Q: The target is an RCK N-terminal domain-containing protein from Archaeoglobi.

Target sequence: MRNLIVLVGRDKKDFENFAKDLKLDLRLLDRDTDIPCFLDSLEDFNRIIIVATLGSWQGELMIELALKCKCEVIFYCLTKTKNIHEMIASRIQADEILKIFPNFQGVIISEEMPLEVRMEALRALISSDDEPSKKSDRFHV

Starting minibinder: KLTREEYDKYKPIMQEVIKEVFDELEKNGEEVKVTKEVKRLLEARLREKVNSEKIEEIIGYMYLYLFFNYN

Co-folded model of the target and the binder:
Amino acid sequence: MRNLIVLVGRDKKDFENFAKDLKLDLRLLDRDTDIPCFLDSLEDFNRIIIVATLGSWQGELMIELALKCKCEVIFYCLTKTKNIHEMIASRIQADEILKIFPNFQGVIISEEMPLEVRMEALRALISSDDEPSKKSDRFHV
Amino acid sequence: KLTREEYDKYKPIMQEVIKEVFDELEKNGEEVKVTKEVKRLLEARLREKVNSEKIEEIIGYMYLYLFFNYN
Repeated sequence: MRNLIVLVGRDKKDFENFAKDLKLDLRLLDRDTDIPCFLDSLEDFNRIIIVATLGSWQGELMIELALKCKCEVIFYCLTKTKNIHEMIASRIQADEILKIFPNFQGVIISEEMPLEVRMEALRALISSDDEPSKKSDRFHV
Repeated sequence: KLTREEYDKYKPIMQEVIKEVFDELEKNGEEVKVTKEVKRLLEARLREKVNSEKIEEIIGYMYLYLFFNYN
């Protein structure tokens, strides 16, 4: 299984050792990235993990992934809040997305959580492949 | 799924619907969030403006756009 972690508007600092330890490829995207070129490179991967803060510029990338990508896409979405109303609103949207895009799954997690907790959540998502009975628990808040 | 041409056709309509509903929330002093009621309004407005047998897919793409651009 070839996994790619894509950091959207974030530096490598917290992820370099994690990616090395798990033998994952790691890539940075920013506002200057040639999106068509990036998308062409995705055919080499079985699963793509998008790490991004919610509400940034990455919506165009998500649409292109929905239109083009056949591999598994995991959204690892960071939010700056633990506000329950915002989390519920995000879940309502996610539920509608997942009805249409069976290759998508993800999690929303607060940046206020300790780094260790956030990285363990990511490890769990990456390690949960190859479970035929695992299914519709595809998005967590 | 939508083709790229279909997405490009409906994207401006998705943006218009989102703006209309969110502008109404702001005008009323309400929080701009996708509650169950706001979900109902968004989908109703989109169904008014879009005549397509792929309406359910178009709704899904609207939420994909909304989720990553407005949260």

A: Every structure and outcome here is a computed prediction, not a laboratory measurement.

Q: Can p.Lys33Arg with p.Val34Ile be regarded as beneficial for engaging the target?

A: Yes, the predictions favor the pair. In this binder loop, Lys33 only grazes the target, whereas Arg33 rests against target His85. Val34 touches target Gln93, and the larger Ile34 also reaches Ala89 and Ile92. Better coverage of that helix may explain the gain, though neither substitution is isolated. Both enter the baseline.

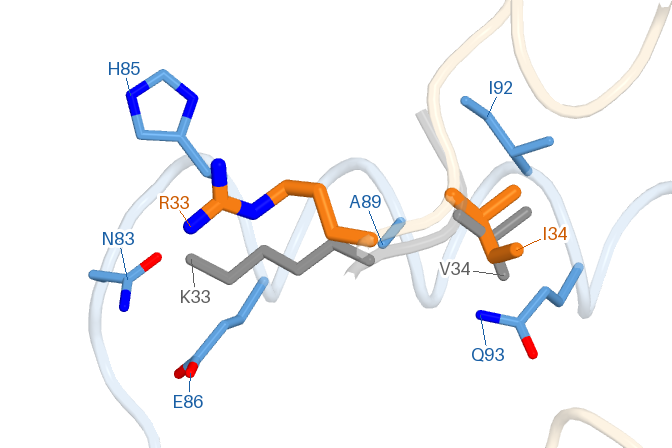
Binder p.Val34Ile and p.Lys33Arg near target His85, Ala89, Ile92 and Gln93, with old side chains gray, new ones orange and target residues blue. Throughout, dashed lines are the polar contacts of just the one model drawn; the text counts only contacts that most of the models share.

Q: Would p.Thr35Val, p.Glu43Met and p.Phe67Tyr hurt the binder's grip?

A: Yes, predicted binding weakens greatly. Loop residue Val35 gains packing on target Ile88, Arg91 and Ile92, and Met43 in binder helix 2 removes a like charge near target Glu96. But the binder shifts. Phe67, in its helix 3, sits among target Leu54, Ile97, Ile108 and Phe139, and of these Tyr67 keeps only Ile108. A hydroxyl may suit this greasy pocket poorly.

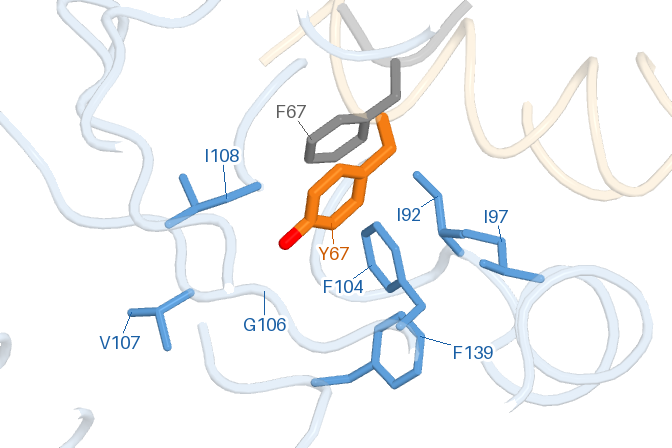
Binder p.Phe67Tyr with target Ile92, Phe104 and Ile108.

Q: Where does a candidate with p.Thr3Ile, p.Leu64Phe and p.Phe67His land relative to the baseline?

A: Far below it in the predictions, with no reliable pose. Binder Thr3, in the opening loop, only brushes target Leu67, but Leu64 in helix 3 lies against target Met62, Ile63, Ile97 and Phe101. Phenylalanine could crowd that site, while histidine brings polarity into Phe67's pocket.

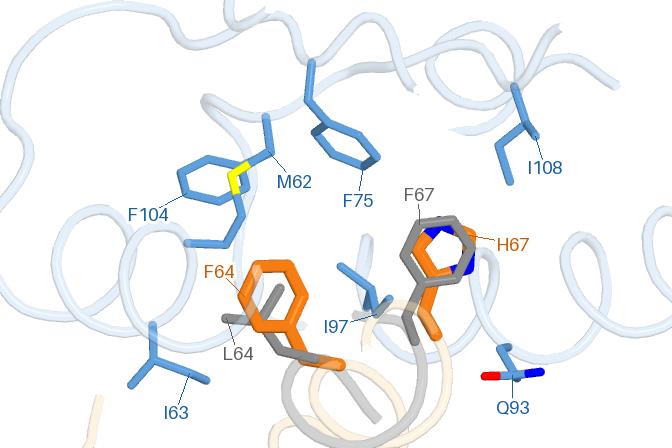
Binder p.Phe67His and p.Leu64Phe with target Ile63, Ile97, Phe104 and Ile108.

Q: Does p.Glu43His with p.Asn71Pro outperform the baseline?

A: No, it is predicted to underperform. His43 removes the like charge near target Glu96 but hardly touches it. At the binder's tail, Asn71 contacts target Leu54 and hydrogen-bonds to Ser90; Pro71 gives up both to lie against Gly55. Either substitution could be responsible.

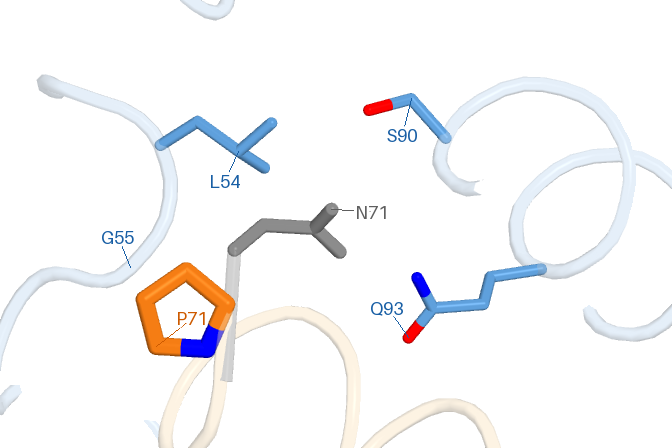
Binder p.Asn71Pro with target Leu54, Gly55 and Ser90.

Q: How does predicted affinity change with p.Met14Gln, p.Asn28Lys and p.Asn71Pro?

A: It rises. Positions 14 and 28, in binder helix 1, make no lasting target contact before or after. Pro71 again forfeits the Ser90 bond, but now touches both target Leu54 and Gly55, and its rigid ring may steady the tail. Since proline appears in both a loss and a gain, its partners evidently matter. All three substitutions join the baseline.

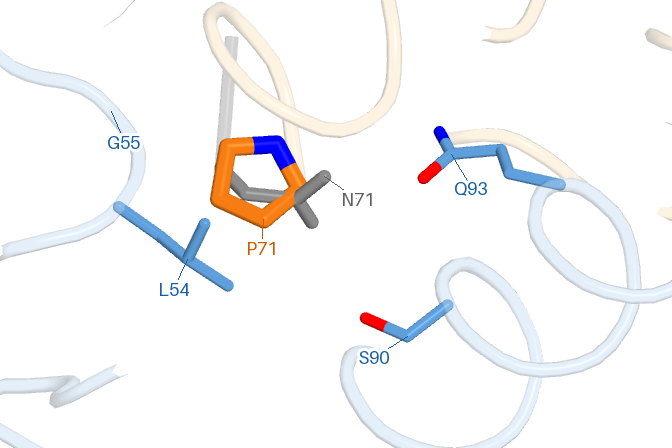
Binder p.Asn71Pro with target Leu54, Gly55, Ser90 and Gln93.

Q: Are p.Glu57Asp, p.Leu66Ala and p.Phe67Trp beneficial?

A: No, they are predicted to be very detrimental. All lie in binder helix 3. The shorter Asp57 nearly loses target Ile100, and Ala66 gives up a faint touch on Gln93. Trp67 keeps target Leu54 and Ile97 but trades Phe104, Ile108 and Phe139 for Ser90 and Ala94, suggesting its larger ring cannot sit as phenylalanine does.

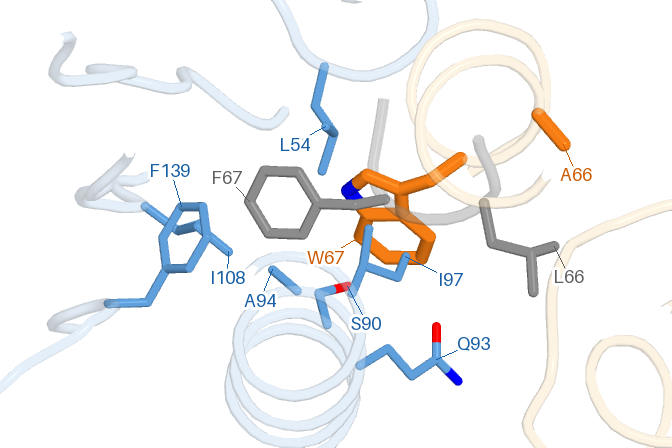
Binder p.Phe67Trp and p.Leu66Ala with target Leu54, Ser90, Ala94 and Ile97.

Q: Would p.Gly60Ala with p.Tyr63Arg hurt binding?

A: Yes, severely, according to the predictions. In binder helix 3, Gly60 skims target Glu96, Ile97 and Ile100, whereas Ala60 presses on Ile100 and Phe101. Tyr63 lies against target Gln93 and Glu96, but Arg63 only grazes Ile97 and Ile100, forming no salt bridge. The pose shifts, perhaps because the added methyl needs room or the ring's support is gone.

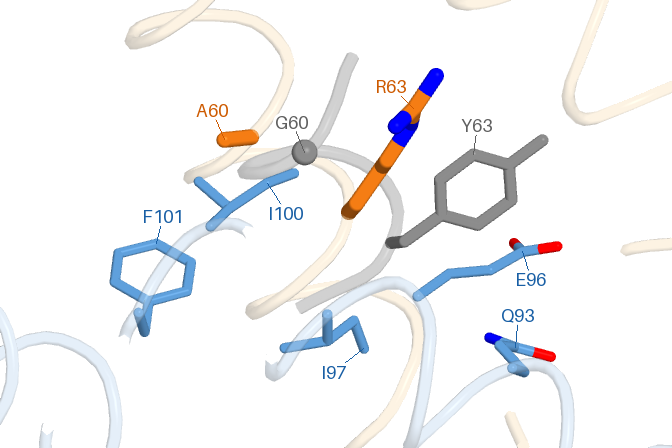
Binder p.Tyr63Arg and p.Gly60Ala with target Gln93, Glu96, Ile100 and Phe101.

Q: Where do p.Gln15Met, p.Ile34Met and p.Leu66Met land?

A: Their predicted binding is far below the baseline's. Binder position 15, in helix 1, stays out of contact, and Met66 loses leucine's light touch on target Gln93. Met34 makes a backbone hydrogen bond to Gln93 but abandons isoleucine's packing on target Ala89 and Ile92. A flexible chain may brace this loop less well than a branched one.

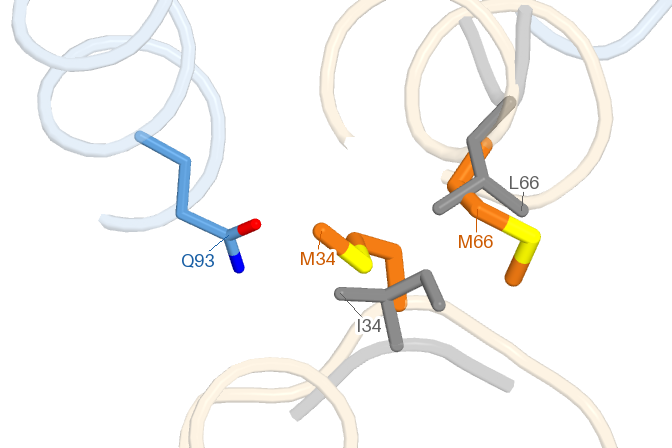
Binder p.Ile34Met and p.Leu66Met near target Gln93, with the old binder laid onto the new pose.

Q: Does p.Lys1Leu with p.Phe68Tyr outperform the baseline?

A: No, it falls far short in predicted binding. At the binder's N-terminus, Leu1 keeps target Phe101 but loses lysine's hydrogen bond to the Ile100 backbone. Phe68, in helix 3, nestles among target Leu54, Gly59, Met62, Ile63, Phe75 and Phe104. Tyr68 touches only Leu54, Gln58 and Met62, so this pocket may also resist a hydroxyl.

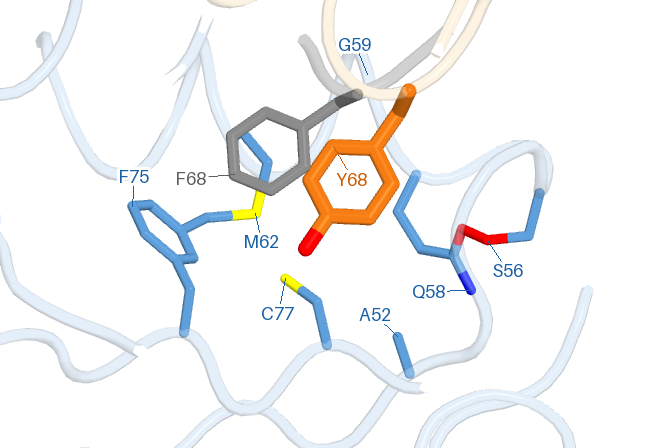
Binder p.Phe68Tyr with target Gln58, Gly59, Met62 and Phe75.

Q: What happens to predicted affinity with p.Tyr65Arg, p.Phe67Val and p.Asn69Asp?

A: It falls sharply, and no dependable pose emerges. In the baseline's helix 3, Tyr65 covers target Ile63 and Asn69 touches Gly59. The substitutions put charges beside that uncharged surface, while valine is probably too short for Phe67's pocket.

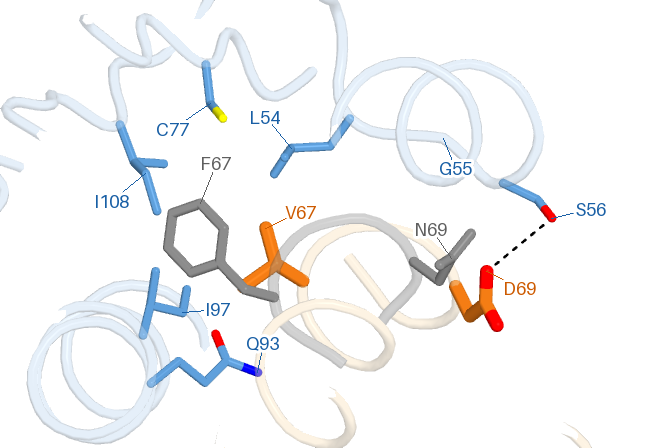
Binder p.Phe67Val and p.Asn69Asp with target Leu54, Gly55, Ile97 and Ile108.

Q: Can p.Arg4Tyr with p.Glu56Met be considered beneficial?

A: No, the predicted effect is strongly detrimental. In binder helix 1, Tyr4 replaces a like charge near target Lys68 with packing on Leu67 and Lys68. Position 56, in helix 3, merely brushes target Ile100 either way. Binder Phe68 loses target Ile63 and Lys39 loses Ile92, but the contacts do not explain so large a drop.

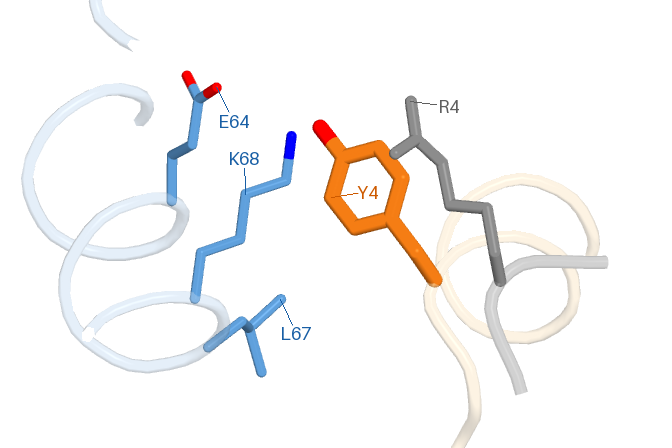
Binder p.Arg4Tyr with target Glu64, Leu67 and Lys68.

Q: Would p.Lys1Phe with p.Phe67Val hurt the grip?

A: Yes, predicted binding is far weaker, and the binder finds no convincing placement. Phenylalanine cannot reproduce Lys1's side-chain hydrogen bonding at target Ile100, and Val67 again removes the ring that spans target Leu54, Ile97 and Ile108.

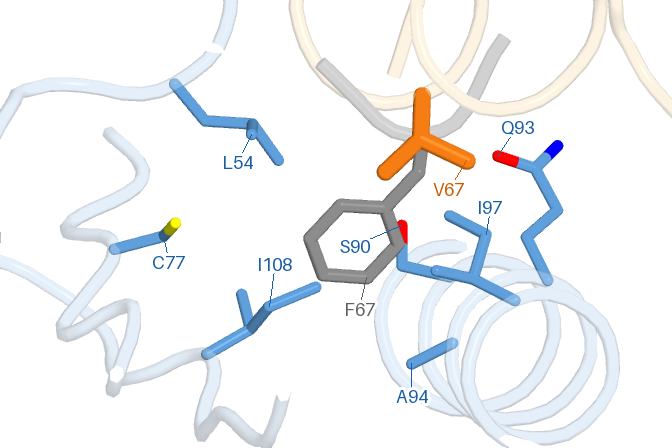
Binder p.Phe67Val with target Leu54, Ile97 and Ile108.

Q: Where does the candidate with p.Gly60Ile, p.Tyr61Asp and p.Leu64Phe land?

A: Far below the baseline as modelled, without a trustworthy pose. Along binder helix 3, Ile60 adds bulk where glycine skims the target, Asp61 replaces a ring lying on target Leu67 and Phe101 with a charge, and Phe64 enlarges an already enclosed leucine. Any of these could disrupt the fit.

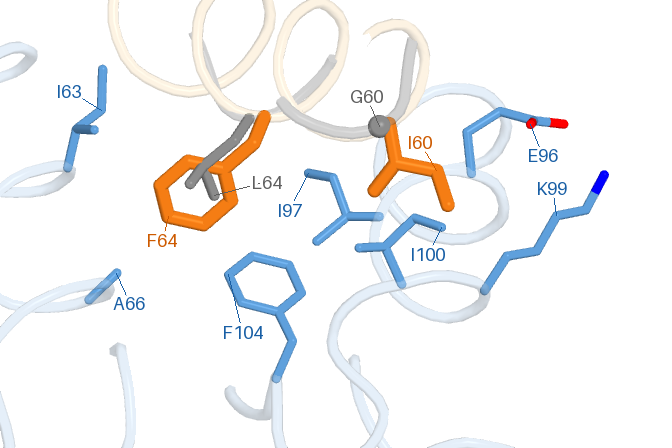
Binder p.Leu64Phe and p.Gly60Ile near target Ile63, Ile97 and Ile100, with the variant laid onto the earlier design's pose.

Q: Does p.Lys39Arg with p.Glu57Ile outperform the baseline?

A: No, it is predicted to do far worse. Lys39, in binder helix 2, lies along target Ile92 and forms a salt bridge with Glu96. Arg39 keeps the charge but only grazes Gln93 and Glu96, suggesting that shape matters too. Ile57, though hydrophobic, touches target Ile100 less than glutamate does.

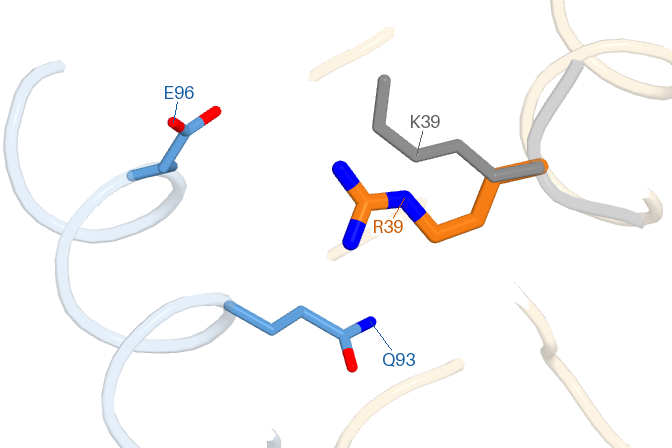
Binder p.Lys39Arg near target Gln93 and Glu96, with the old binder laid onto the new pose.

Q: How does predicted affinity respond to p.Ile34Tyr, p.Glu56Ile and p.Phe67Thr?

A: It drops steeply, and the binder adopts a different pose. Tyr34 leaves target Ala89 and Ile92, barely reaching Leu98 and Phe104, and Ile56 has no stable contact. Thr67 is out of the pocket, brushing target Arg138. A small polar residue there probably cannot anchor the helix.

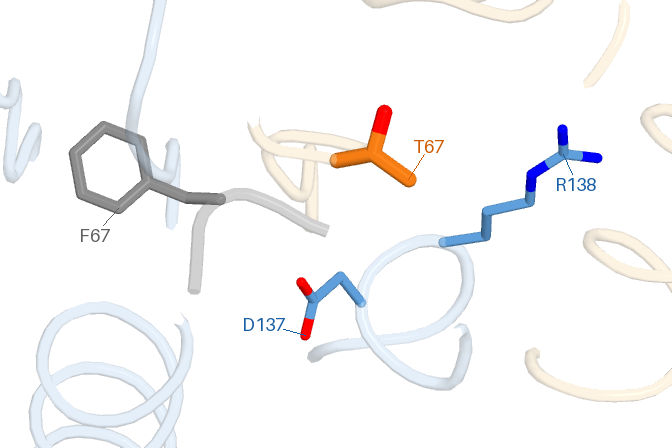
Binder p.Phe67Thr near target Asp137 and Arg138, with the old binder laid onto the new pose.

Q: Are p.Arg33Gln, p.Lys39Tyr and p.Phe68Leu beneficial?

A: No, they are predicted to be highly detrimental, leaving the pose uncertain. Gln33 shortens the side chain that reaches target His85, Tyr39 cannot form the salt bridge with target Glu96, and Leu68 may underfill the pocket lined by target Met62 and Phe75.

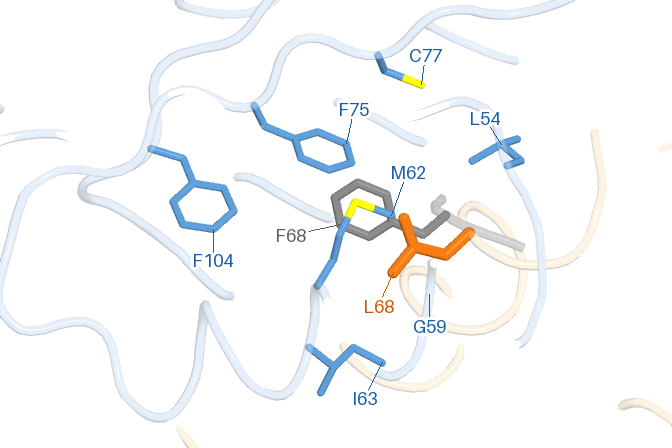
Binder p.Phe68Leu with target Leu54, Met62, Phe75 and Phe104.

Q: Would p.Arg33Tyr with p.Phe67Val hurt binding?

A: Yes, it is expected to weaken greatly, again with no credible pose. Tyr33 replaces the arginine resting on target His85. Val67 gives this result with every set of partners, which points to the missing ring as the likely cause.

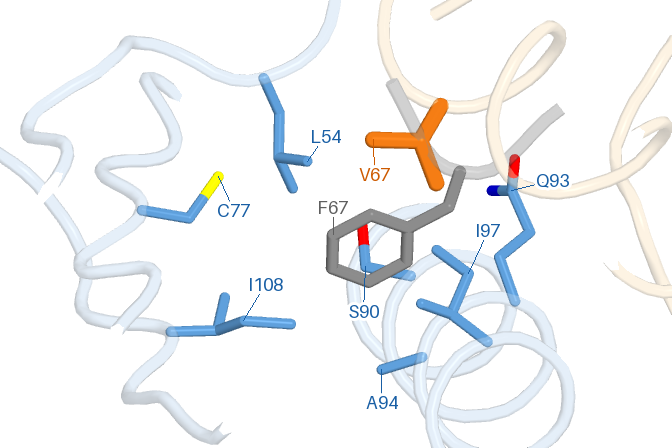
Binder p.Phe67Val with target Leu54, Gln93, Ile97 and Ile108.

Q: Where do p.Lys1Ile, p.Lys11Arg and p.Tyr70Trp land?

A: Below the baseline in predicted binding. Arg11, in binder helix 1, preserves lysine's salt bridge with target Glu60. Ile1 keeps target Phe101 but loses the hydrogen bond to Ile100. In the binder's tail, Trp70 loses tyrosine's backbone bond to target Gln93, although Phe67 gains one. The changes at either end are the likelier causes.

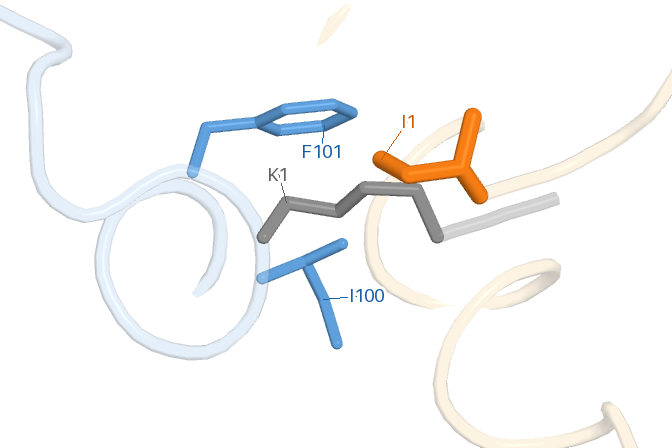
Binder p.Lys1Ile with target Ile100 and Phe101.

Q: Which design is best overall?

A: The one carrying p.Met14Gln, p.Asn28Lys, p.Lys33Arg, p.Val34Ile and p.Asn71Pro. It is predicted to bind far better than the starting design, and its interface is modelled with confidence.

Its sequence: KLTREEYDKYKPIQQEVIKEVFDELEKKGEEVRITKEVKRLLEARLREKVNSEKIEEIIGYMYLYLFFNYP

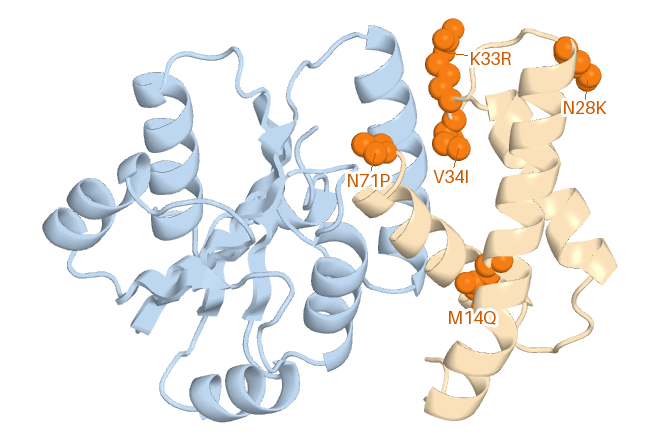
The whole final complex, with the target pale blue, the binder pale orange and side chains that differ from the start as orange spheres.

Q: What does this target want from a binder?

A: The predictions favor a hydrophobic core on binder helix 3: Phe67 against target Leu54, Ile97 and Ile108, Phe68 against Met62 and Phe75, and Leu64 against Ile63 and Phe101. Beside them, they favor tyrosines at 61 and 63 and glycine at 60, where space seems tight.

At the rim, they favor Lys39 pairing with target Glu96, a positive charge at 11 for Glu60, Lys1 bonding to the Ile100 backbone, Arg33 on His85 and branched Ile34 on Ala89 and Ile92. Pro71 suits the target's Leu54 and Gly55 loop in the best design, though it does not guarantee a gain.

They disfavor larger, smaller or more polar replacements for Phe67, tyrosine or leucine at 68, added bulk at 60 or 64, and trading the rim's polar links for hydrophobic side chains. Every candidate combines substitutions, so these preferences are inferences, best supported at position 67.